A minibinder for a GNAT family N-acetyltransferase

We start with a 72-residue minibinder modelled against a GNAT family N-acetyltransferase from Pseudomonadota. Its first strand pairs with a target strand, backbone to backbone, while its first helix lies against the surface beside the target's C-terminus. Every structure and binding outcome here is computed, and none is measured.

Here is the target: MHIALHDKSLEIRLTRAAQQALARRATPLVAEMELLFSCLLRKRVHFGEVLAQSTPVNDRLAVRFRPIMTRHCSVAEGGRTPPSDDFPIANPRPYVPSWLAIDYRRGEWVGTFGYVN

And here is the starting design: NPAVDDILHFIKNGVDPDIMYLEEQLGPDDTERAKAKREGNKLRVTITHRGEIEYYTFYLDDKGRVIKYKED

Each candidate makes swaps in the parent sequence, our best design so far. Swapped residues always belong to the binder, and the partners they touch belong to the target.

1. We begin with E24→R, in the first strand, where the glutamate rests against K43 and T112 and forms a salt bridge with K43. In predicted binding, this is a step backward from the parent sequence. No reliable pose emerges, perhaps because arginine brings bulk and positive charge up against a lysine.

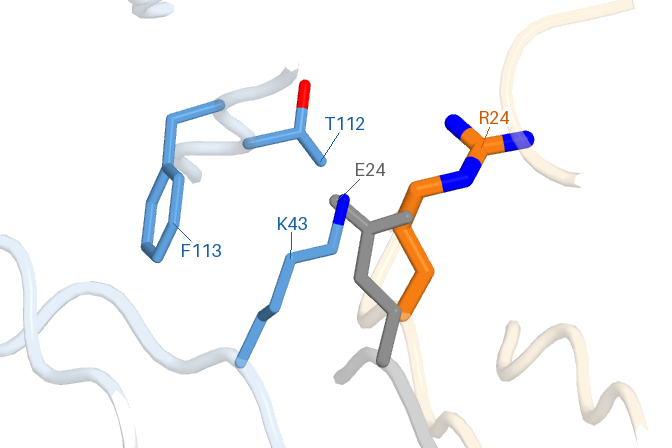
E24→R is shown with the old side chain gray, the new one orange, and target residues K43, T112 and F113 blue. Throughout, dashed lines are the polar contacts of just the one model drawn; the discussion ignores those that don't recur across predictions.

2. E24→T replaces the same glutamate, the salt-bridge partner of K43. Judged against the parent sequence, it confers improved predicted binding, and we keep it. Threonine touches K43 without the salt bridge, and binder D6 gains a hydrogen bond to the backbone of target Y115. A compact side chain may let the surfaces settle together.

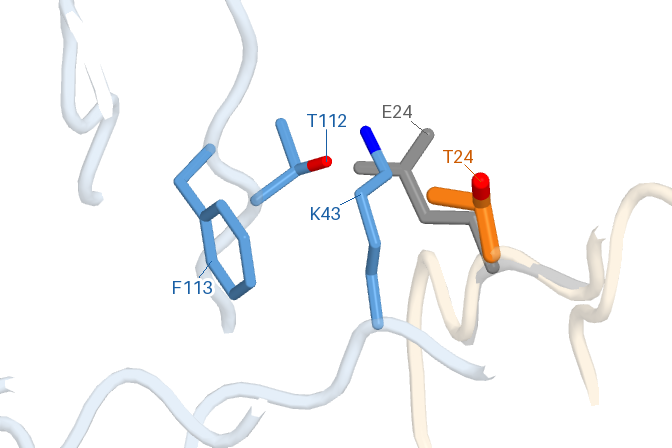
E24→T is shown with target K43, T112 and F113.

3. P28→I changes a loop proline that grazes E108 and V110. The swap is predicted to be neutral for binding, so proline stays. Isoleucine only brushes E108, probably too lightly to matter.

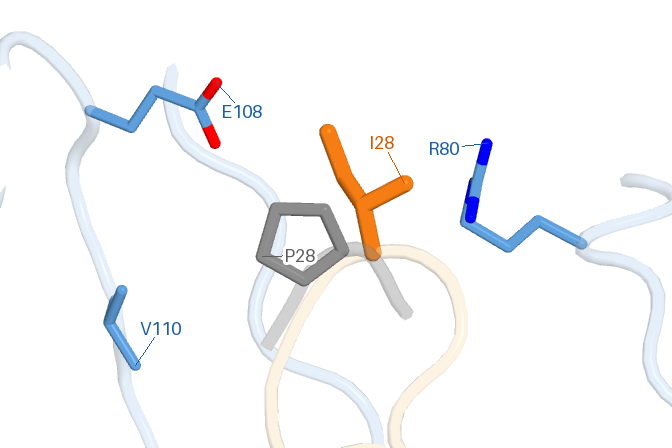
P28→I appears with target R80, E108 and V110.

4. Now consider D5→Y + E23→Y. In the helix, D5 makes a backbone hydrogen bond to N117; in the strand, E23 lies against L40 and R42 and pairs its backbone with L41 and K43. This candidate is expected to lose a great deal of affinity. Its placement is uncertain, and we cannot separate the effects of the two tyrosines.

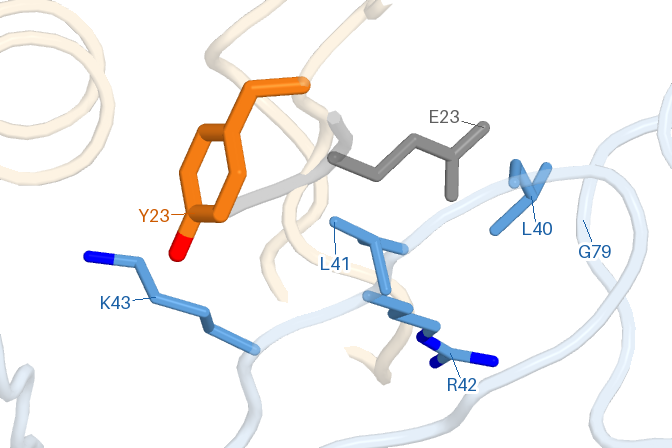
E23→Y is overlaid on the parent's pose, with target L40, L41, R42 and K43.

5. H9→Y + E23→L alters that strand position along with a helix histidine, which touches Y115, hydrogen-bonds to the P94 backbone and makes a backbone hydrogen bond to N117. In computed binding, this is a large step backward. There is no dependable pose to inspect, and either swap could be responsible.

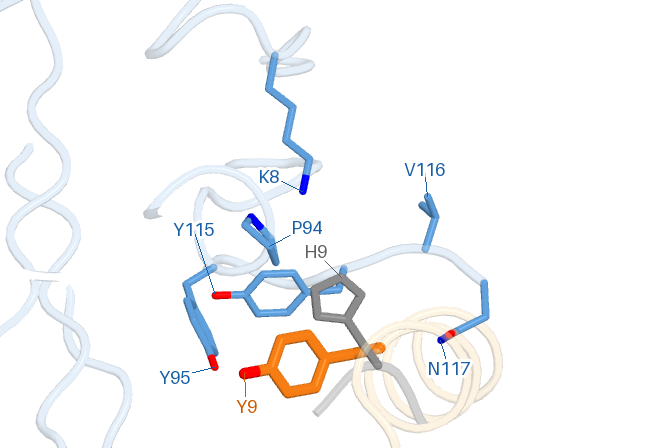
H9→Y is overlaid on the parent's pose, with target P94, Y95, Y115 and N117.

6. T24→Y puts an aromatic ring where threonine meets K43. Compared with the parent sequence, it confers greatly diminished predicted binding. No convincing pose is found; like arginine, tyrosine may be too large here.

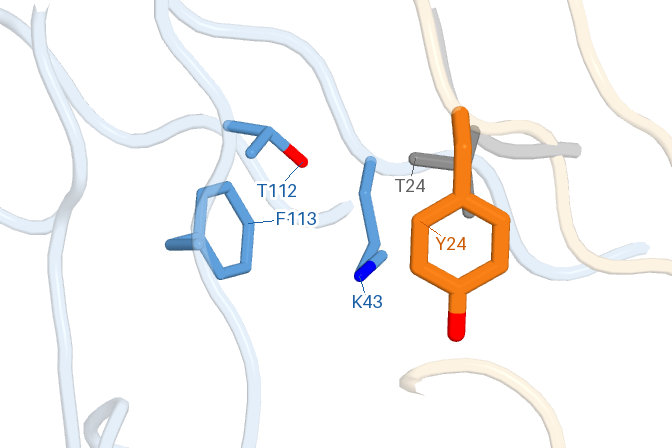
T24→Y is overlaid on the parent's pose, with target K43, T112 and F113.

7. V15→H + I19→E changes two loop residues: V15 touches L41, while I19 has no lasting target contact. The pair is predicted to help binding, and both swaps go forward. Histidine nestles against F37, L41 and Y95 and hydrogen-bonds to Y95, while E19 finds no steady partner. A polar ring plausibly suits this aromatic patch, though neither swap is tested alone.

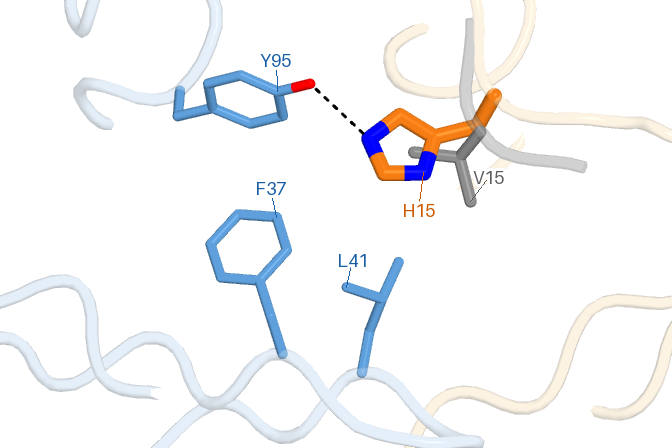
V15→H is shown with target F37, L41 and Y95.

8. N13→H replaces a helix asparagine resting on P94. This candidate is expected to keep about the affinity of the parent sequence, and we stay with asparagine. Histidine rests on the same proline, apparently adding little.

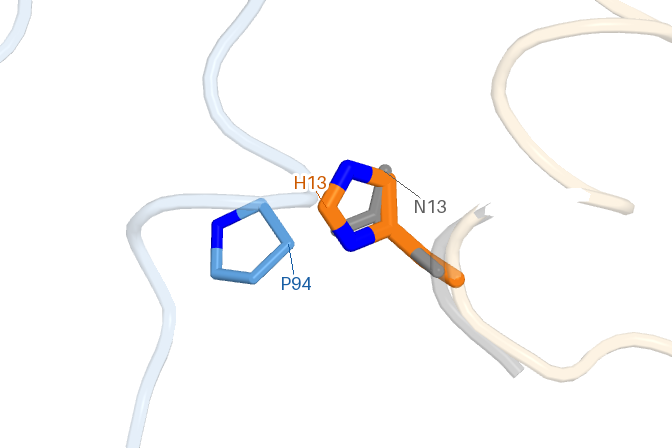
N13→H appears beside target P94.

9. L22→Y changes a strand leucine lying against L41 and K43. For modelled binding, it is a major step backward. Tyrosine touches and hydrogen-bonds to K43 but leaves L41. New contacts form nearby, yet the binder's helix loses hydrogen bonds to target Y115 and N117, suggesting that the larger ring shifts how the binder sits.

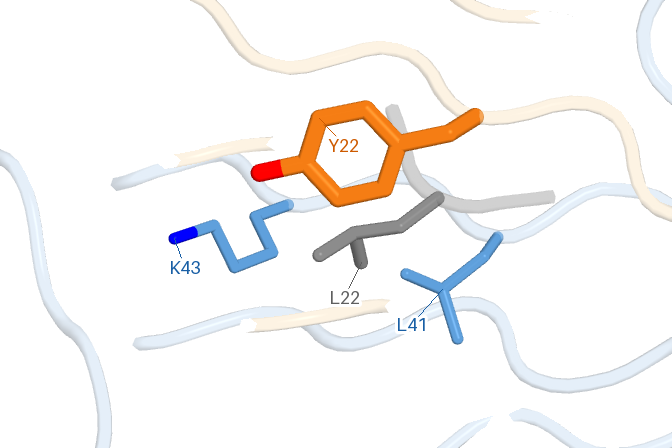
L22→Y is shown with target L41 and K43.

10. G27→D adds a side chain where the first strand skims V110. Against the parent sequence, it confers essentially no change in predicted binding, so glycine stays. Aspartate has no steady partner, and a salt bridge gained between binder E23 and target R42 brings no evident benefit.

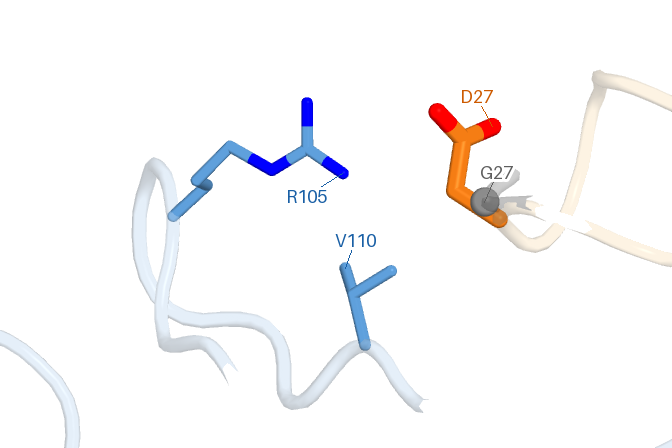
G27→D appears with target R105 and V110.

11. D6→S changes the helix aspartate that forms a salt bridge with K43 and hydrogen-bonds to the Y115 backbone. The swap is predicted to hurt binding. Serine hydrogen-bonds to K43 and touches Y115, but binder D5 and H9 lose their backbone hydrogen bonds to target N117. The charge pair probably helps hold the helix in place.

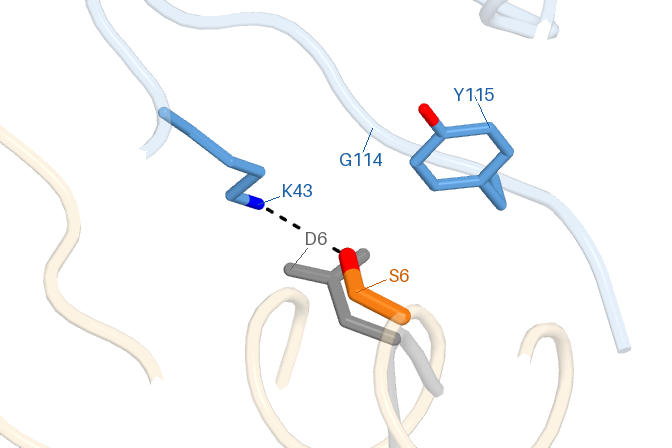
D6→S is shown with target K43, G114 and Y115.

12. E23→K + G27→W replaces the glutamate lying on L40 and R42 and the glycine near V110. We expect this candidate to lose much of its affinity. Lysine preserves the glutamate's contacts, and tryptophan reaches R105 and V110, so the contacts do not explain the loss. Repulsion between the lysine and target R42 is possible, but the tryptophan could also be responsible.

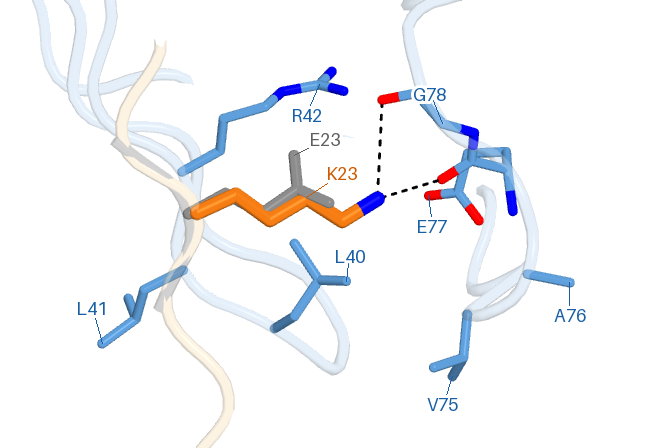
E23→K is shown with target L40, L41, R42 and V75 through G78.

13. Y21→R changes a strand tyrosine that leans on L40 and pairs its backbone with L41. In predicted binding, it improves on the parent sequence, and we carry it forward. Arginine makes the same contacts, which leaves the gain unexplained.

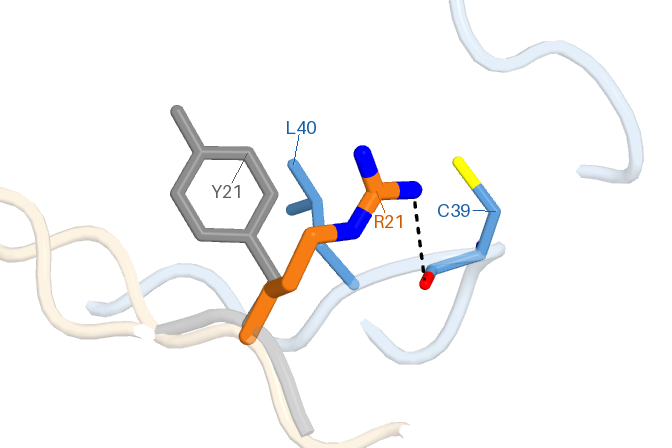
Y21→R appears with target C39 and L40.

14. L8→K + E23→V changes a helix leucine that grazes N117 and, again, the glutamate on L40 and R42. Judged against the parent sequence, the pair leaves computed binding about the same and is not kept. Lysine settles against N117, valine preserves the strand contacts, and binder Q25 trades its hydrogen bond to target R44 for bonds to R42 and the G79 backbone. Position 23 seems not to need an acid, at least alongside this lysine.

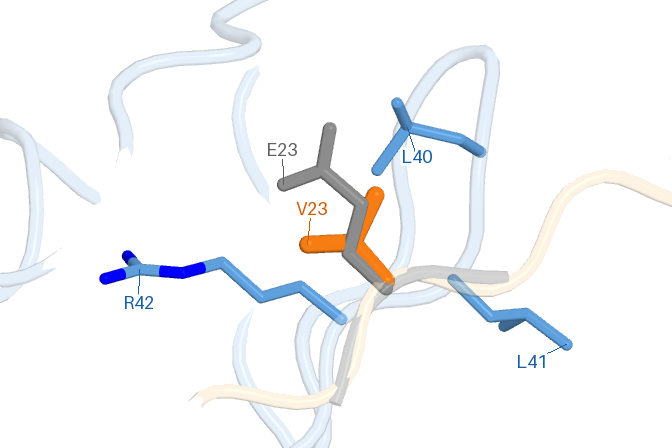
E23→V is shown with target L40, L41 and R42.

15. L8→D + T31→Y replaces that leucine near N117 and a second-strand threonine with no steady target contact. The change is predicted to hurt binding. Aspartate hydrogen-bonds to N117 and tyrosine brushes R42 and G79, but binder H15 loses touch with target F37. That loss may outweigh the new bond, though we cannot assign it to either swap.

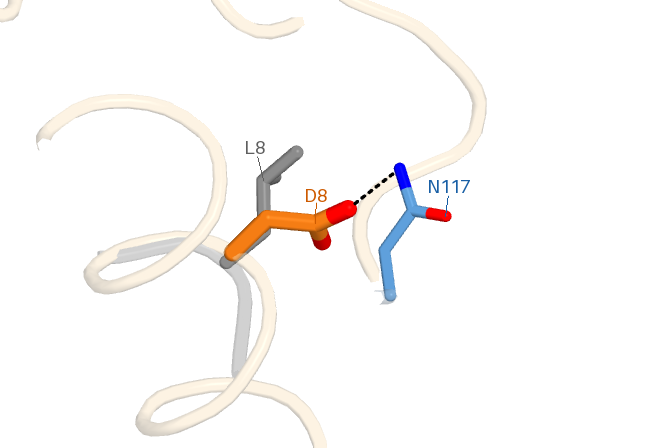
L8→D appears beside target N117.

16. T24→Y returns in the current parent sequence, where threonine still touches K43. The candidate is expected to lose affinity heavily. This time we see tyrosine against K43, while binder D6 loses its hydrogen bond to target Y115, and binder F10 and H15 part from target L35 and F37, respectively. The ring probably pries the surfaces apart.

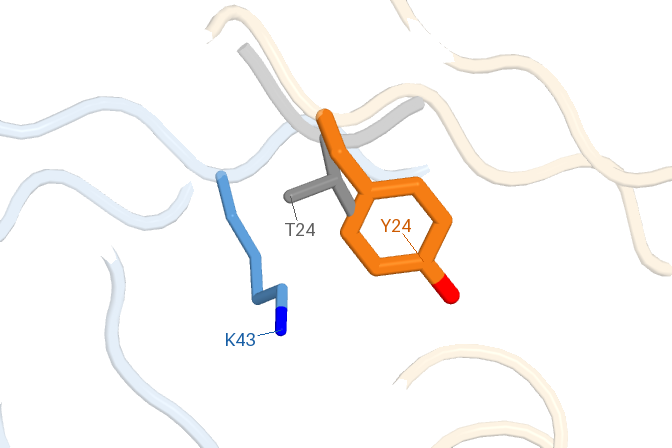
T24→Y is shown beside target K43.

The best design overall is candidate 13, which carries V15→H + I19→E + Y21→R + E24→T. It is predicted to bind far better than the starting design, and its interface is modelled with confidence.

Here is its sequence: NPAVDDILHFIKNGHDPDEMRLETQLGPDDTERAKAKREGNKLRVTITHRGEIEYYTFYLDDKGRVIKYKED

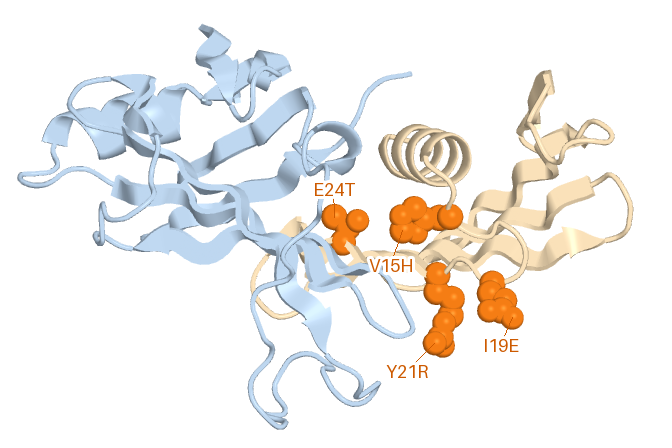
The final complex shows the target in pale blue and the binder in pale orange, with side chains that differ from the start as orange spheres.

So what does this target want? The predictions favor a binder strand, positions 21 to 25, whose backbone pairs with target L41 and K43. Along it, they prefer arginine over tyrosine at 21, leucine at 22 and a compact threonine at 24. Position 23 accepts glutamate, or valine when binder K8 accompanies it.

In the binder's helix, they favor aspartate at 6, facing target K43. The best design also retains binder H9 beside target P94 and Y115, and binder F10, never varied, on the hydrophobic patch of target L35, L41, Y95 and Y115. In the following loop, histidine at 15 reaches target F37 and Y95 and is favored together with glutamate at 19.

The predictions argue against tyrosine at binder positions 22 and 24, arginine at 24, and giving up the acid at 6. They also suggest that an extra hydrogen bond is poor compensation when the helix or loop loses its existing hold on the target.